Interviewer: How does a small binder hold a helical surface that mixes greasy side chains with charges and exposed backbone? The target is a STAS domain-containing protein from Micromonosporaceae.

Its sequence is: MSAVQVEVTGELDLATAPALLEQVRTTLAGRPDAIVLDLTGVTFCDSSGINALVDAHTLAGAGGTTLRVTNPQRITRRALEITGVLPLLTGA

The starting minibinder is: SRPEALAAAVGGRIERRFPGPRPVSAGERRALIRDIRRDFPELVERFPDEARRFFEFVEETDDGEDIRSVWLRISSPRVLELRRRLDERRRARQ

Folding the sequences together gives this model.
Amino acid sequence: MSAVQVEVTGELDLATAPALLEQVRTTLAGRPDAIVLDLTGVTFCDSSGINALVDAHTLAGAGGTTLRVTNPQRITRRALEITGVLPLLTGA
Amino acid sequence: SRPEALAAAVGGRIERRFPGPRPVSAGERRALIRDIRRDFPELVERFPDEARRFFEFVEETDDGEDIRSVWLRISSPRVLELRRRLDERRRARQ
């Protein structure tokens, strides 16, 4: 069983969403069992960022890879909770 | 679109009440929730789960900027459409 940790830093928004998805695609080339996106360094996440996280989860799942997030900062975590996205991204 | 207008109107109310970082009292938080329920009943009617969770967040949050910031992140049309699609997929699997 293999899991790849990916550190995500800075802002997740419309401008950076494509880079996140490309990083996930590159990681998927190794065909890991799981990808864990560490959000400790994510200081801002708007609706485009939330959409990108869900898109990444869907992309990984299509190939059988589990994508999860860890360590969202407080406001990011609450936005994910309120929208109902957090259980999807944490496996709860 | 009507969801966009609703989101902007609620956001404007929050911004006028809490325009920046400052402590907010329990009374102010409850007054905001009461006013939103009264003035924007469509929010609860159309998005009952999201409204409930947002109000729970408002009741536990003591920084006015955090309230405004979370509202902006959750109320965009793209996030609302994503949730609708996720709900439809959940129903179709049942």

Designer: It has to cover the nonpolar parts while giving the polar groups partners. Every structure and effect here is computed, and none is confirmed by experiment.

Interviewer: Each replacement is in the binder and is compared with the baseline, the best design so far. What does Ala8→Arg do to the interaction?

Designer: It is predicted to tighten it, and the variant becomes the baseline. Neither side chain, in helix 1, touches the target steadily. The binder's Leu86 gains contact with target Leu88, but the link to this replacement is unclear.

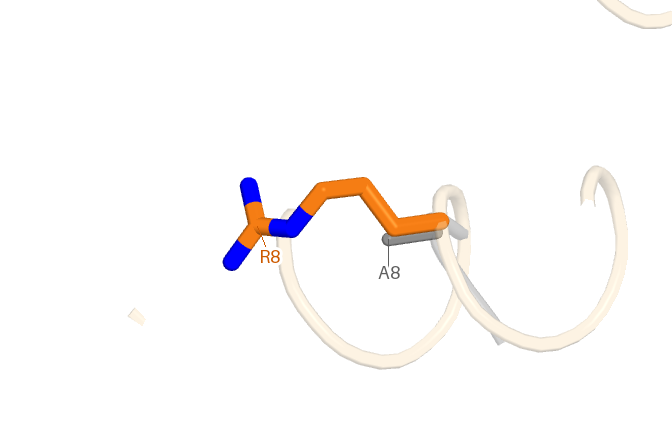
Ala8→Arg, with no target residue near enough to draw; close-ups show old side chains gray, new ones orange and target residues blue. These views use one predicted model apiece and draw its polar contacts as dashes; the description keeps to bonds found in a majority of the models.

Interviewer: True or false: Glu50→Ala favors binding.

Designer: True in the prediction, so it carries forward. In helix 4, glutamate grazes target Ile82 and Thr83, while alanine grazes only Ile82. Removing a charge beside nonpolar surface may help. Elsewhere, the binder's Arg73 and Arg83 gain hydrogen bonds to target backbone, though its Leu86 leaves target Leu88.

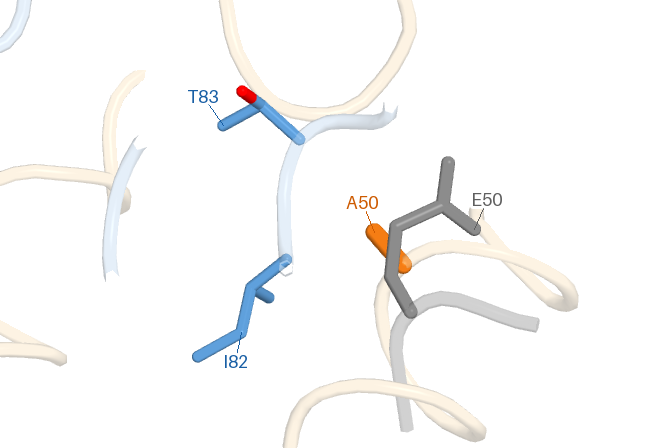
Glu50→Ala beside target Ile82 and Thr83.

Interviewer: Arg53→Ala with Phe57→Leu: keep, cut or indifferent?

Designer: Cut; predicted binding is far worse. Both helix 4 residues lie against target Ile82, with the arginine also hydrogen-bonding to its backbone and the ring reaching target Arg78. The smaller pair yields no reliable docking, and I cannot divide the blame.

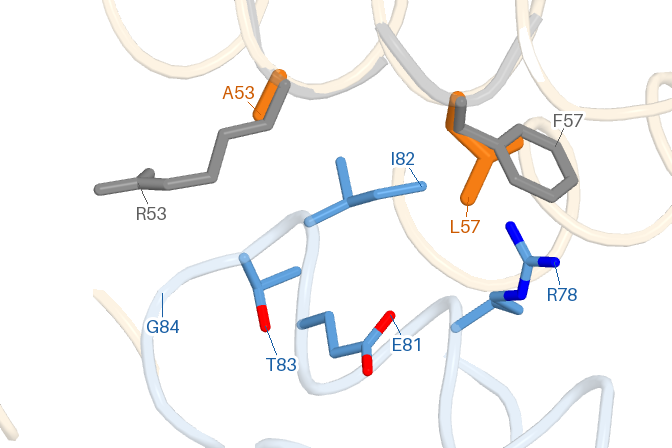
Arg53→Ala and Phe57→Leu, laid onto the earlier pose, near target Arg78, Glu81, Ile82 and Thr83.

Interviewer: Does the Gly64→Pro variant outperform the baseline?

Designer: No, it is predicted to underperform badly. Neither residue makes steady target contact, yet the binder's Arg53 and Arg73 each lose a hydrogen bond. Proline restricts the backbone and may distort helix 5, shifting residues that do reach the target.

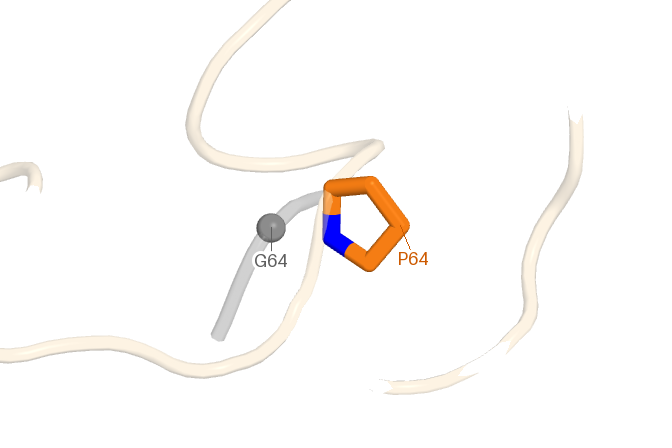
Gly64→Pro, with no target residue close enough to show.

Interviewer: Does Leu82→Asn make the binder stick better?

Designer: No, modelled binding is much worse. This helix 6 leucine rests on target Val54 and Val85, and with asparagine the complex has no dependable arrangement. A polar amide is probably a poor partner for two valines.

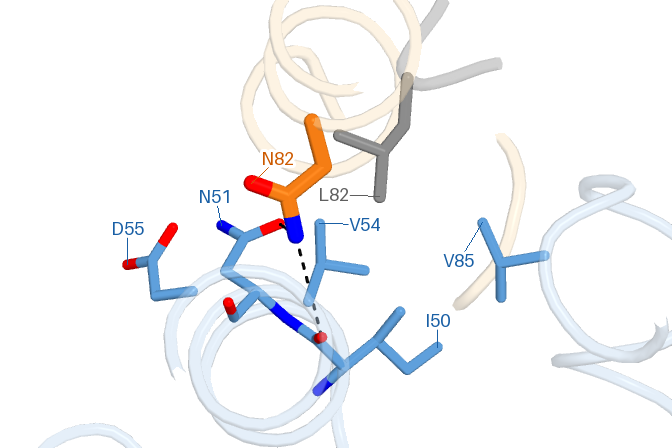
Leu82→Asn near target Asn51, Val54 and Val85.

Interviewer: Does Ile74→Val impair binding?

Designer: Yes, severely, by prediction. From helix 5, the isoleucine fits against target Ala79, Ile82 and Thr83. Valine is just one carbon shorter, yet leaves the docking uncertain, which suggests that filling this space matters as well as being hydrophobic.

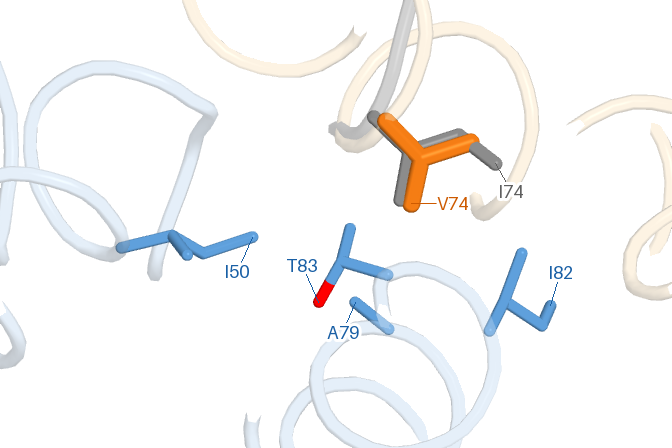
Ile74→Val among target Ile50, Ala79, Ile82 and Thr83.

Interviewer: What does Arg53→Asn do to the interaction?

Designer: It is expected to loosen it. Asparagine preserves both the packing on target Ile82 and the hydrogen bond to its backbone, so local contacts do not explain the loss. Farther away, the binder's Val79 leaves target Ile50 and its Arg83 switches from target Gly84 to Thr83, hinting at a shifted fit.

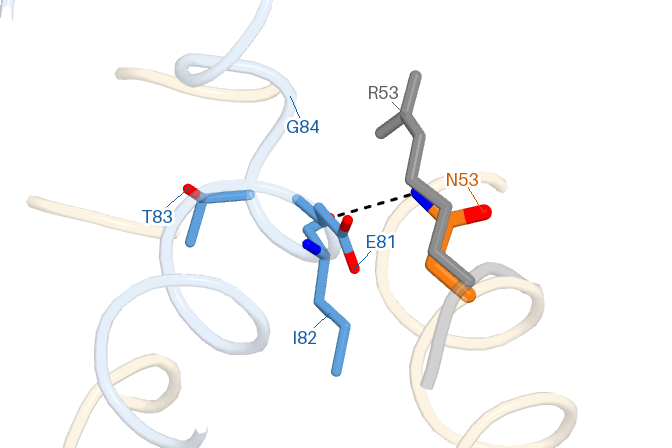
Arg53→Asn beside target Glu81, Ile82, Thr83 and Gly84.

Interviewer: True or false: Ala50→Leu favors binding.

Designer: False; it is predicted to disfavor it. Leucine only brushes target Ile82, as alanine does, while the binder's Arg53 and Arg73 each give up a hydrogen bond to target backbone. In this baseline, the bulk may nudge the interface without adding useful packing.

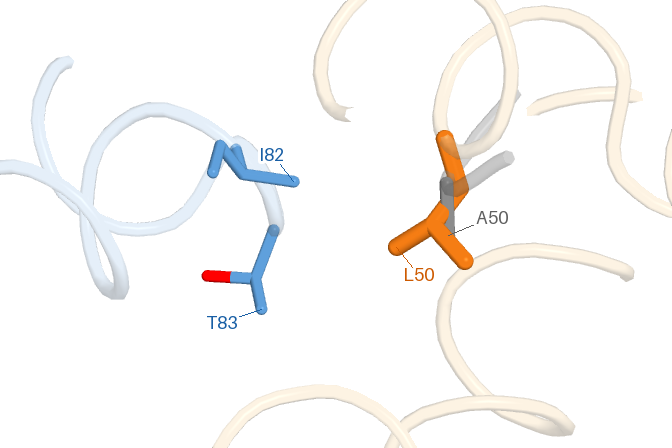
Ala50→Leu next to target Ile82 and Thr83.

Interviewer: What is your call on Leu72→Arg with Arg83→Ala?

Designer: Keep; predicted binding improves greatly, making this the baseline. Position 72, in helix 5, has no steady target contact either way. In helix 6, Arg83 hydrogen-bonds to target Gly84's backbone, whereas alanine nestles against target Thr83. The binder's Arg90 takes over that bond, its Leu86 replaces its Leu82 on target Val85, and its Arg53 also reaches target Glu81's backbone. Helix 6 may sit more snugly, but neither replacement can be credited alone.

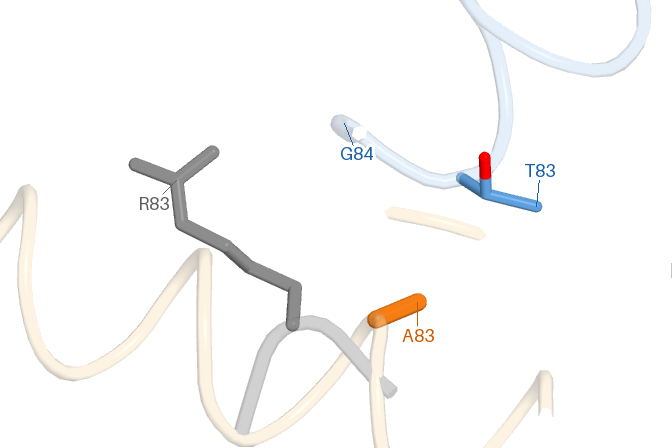
Arg83→Ala beside target Thr83 and Gly84.

Interviewer: Does Arg73→Glu outperform that baseline?

Designer: No, its computed binding is weaker. This helix 5 arginine lies along target Phe44, Asp46 and Ile75 and hydrogen-bonds to the backbone of Cys45. Glutamate bonds to target Thr76 instead and brings negative charge beside Asp46, which is plausibly unfavorable. The binder's Ile74 also loses target Ile82.

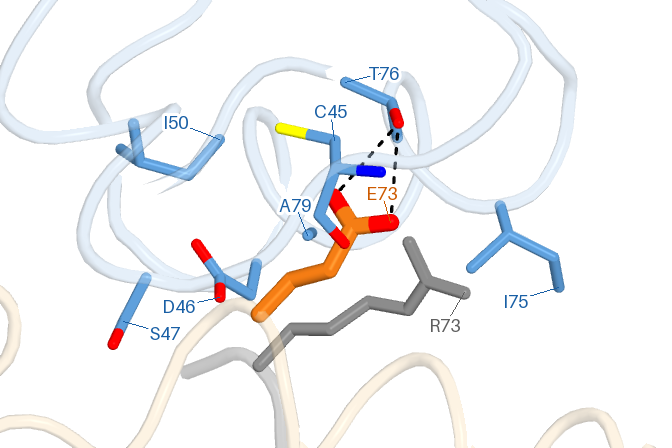
Arg73→Glu near target Cys45, Asp46, Ile75, Thr76 and Ala79.

Interviewer: Does Arg53→Val make it stick better?

Designer: No, binding is predicted to be far worse, with no trustworthy docking. Arginine covers target Ile82 and bonds to the backbone of both Glu81 and Ile82. Valine's side chain cannot donate a hydrogen bond, whereas asparagine's can, which may explain that variant's milder loss.

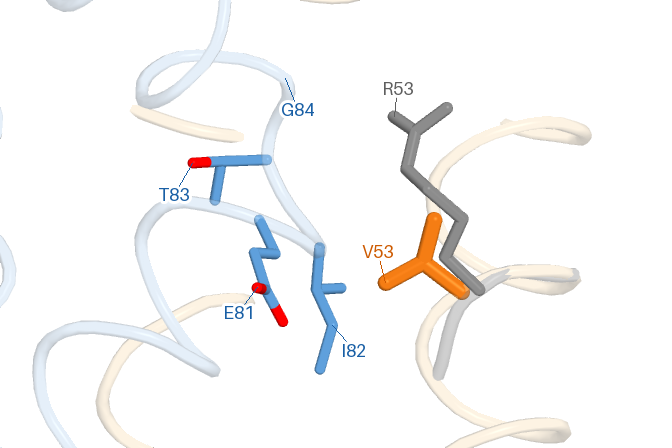
Arg53→Val, laid onto the earlier pose, near target Glu81, Ile82, Thr83 and Gly84.

Interviewer: Does Ala50→Leu with Ser76→Asp impair binding?

Designer: No, predicted binding is about level, and the baseline stays. Leucine now meets target Thr83, and the loop aspartate sits against target Ser47, which serine only skims. The binder's Arg78 loses target Asn51 and Asp55, so gains and losses may cancel. Since the baseline has also changed, I cannot say aspartate rescues the leucine.

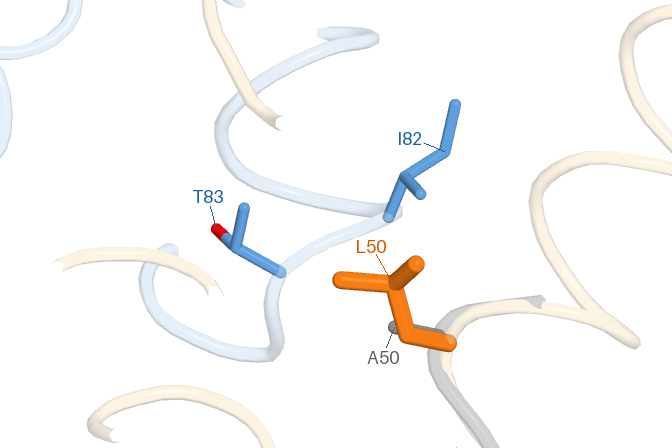
Ala50→Leu beside target Ile82 and Thr83.

Interviewer: What does Val70→Tyr do to the interaction?

Designer: It loosens it sharply in the prediction. The helix 5 valine sits against target Ile75, while the tyrosine variant finds no convincing placement. The ring is probably too large for the space.

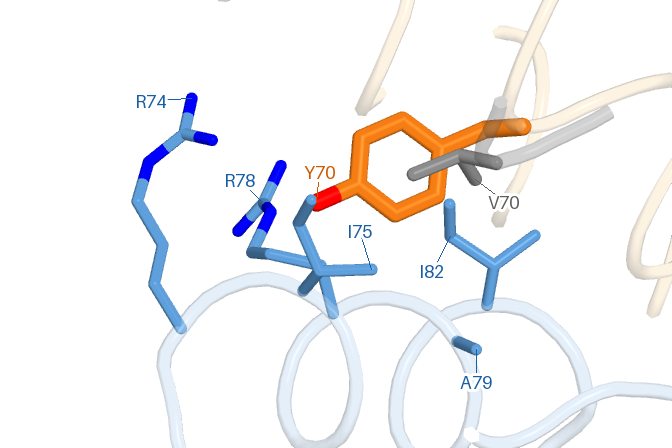
Val70→Tyr near target Arg74, Ile75, Arg78 and Ile82.

Interviewer: True or false: Arg90→Phe favors binding.

Designer: False; modelled binding hardly moves, so arginine stays. Late in helix 6, it touches target Gly84 and Pro87 and bonds to Gly84's backbone. Phenylalanine makes no lasting contact, so those interactions appear dispensable.

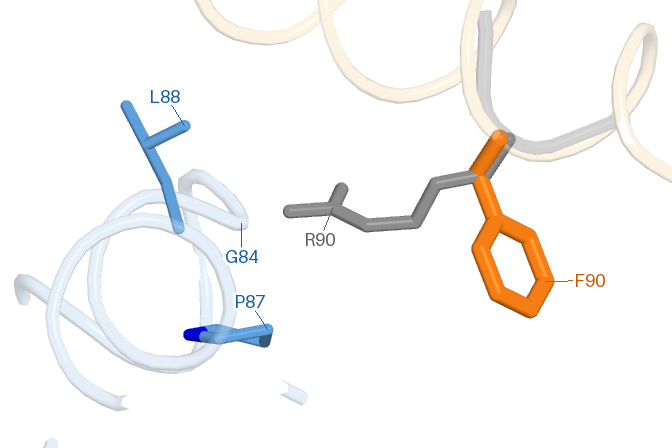
Arg90→Phe near target Gly84, Pro87 and Leu88.

Interviewer: Ala83→His: keep, cut or indifferent?

Designer: Cut; expected binding falls steeply. Histidine only grazes target Thr83, where alanine fits closely. The binder's Arg53 and Arg90 lose their bonds to target Glu81 and Gly84, respectively. The ring may hold helix 6 away.

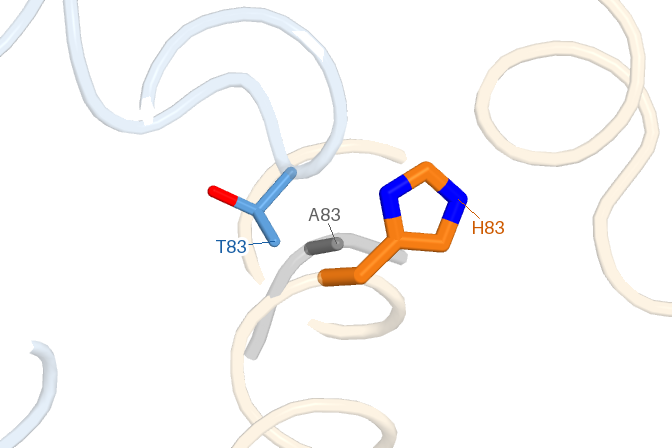
Ala83→His beside target Thr83.

Interviewer: Does Arg78→Lys outperform the baseline?

Designer: No, the two are predicted to be on par, and arginine remains. Lysine, in helix 6, keeps the contact with target Asn51 but drops the salt bridge to Asp55, suggesting that this bridge contributes little.

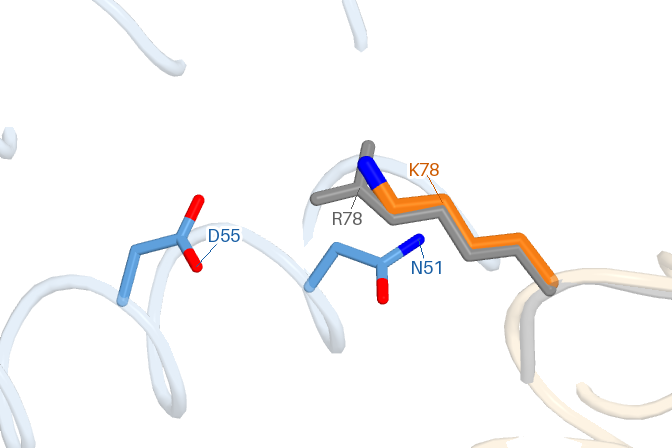
Arg78→Lys beside target Asn51 and Asp55.

Interviewer: Which design is best overall?

Designer: The one carrying Ala8→Arg, Glu50→Ala, Leu72→Arg and Arg83→Ala. It is predicted to bind far better than the start, with a confidently modelled interface.

Its sequence is: SRPEALARAVGGRIERRFPGPRPVSAGERRALIRDIRRDFPELVERFPDAARRFFEFVEETDDGEDIRSVWRRISSPRVLELARRLDERRRARQ

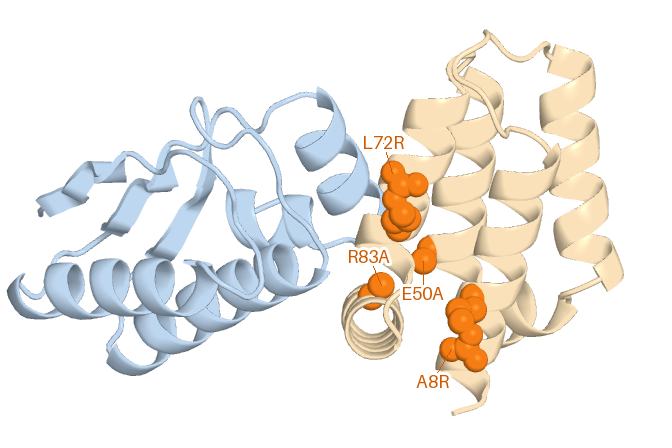
The final complex, with the target pale blue, the binder pale orange and the changed side chains as orange spheres.

Interviewer: What does this target want from a binder?

Designer: The predictions favor closely fitted hydrophobic side chains: binder Val70 on target Ile75, binder Ile74 on target Ala79, Ile82 and Thr83, and binder Leu82 on target Val54. The binder's Phe54 and Phe57 also cover target Ile82, and its Glu60 and Asp66 pair with target Arg78 and Arg74, though none of these is changed alone.

They favor arginine at binder positions 53 and 73, where a long side chain can both pack and hydrogen-bond to target backbone, and alanine at 50 and 83. Binder positions 78 and 90 look more forgiving. They disfavor proline at binder position 64, large rings at 70 or 83, a shortened side chain at 53 or 74, negative charge at 73 and a polar amide at 82.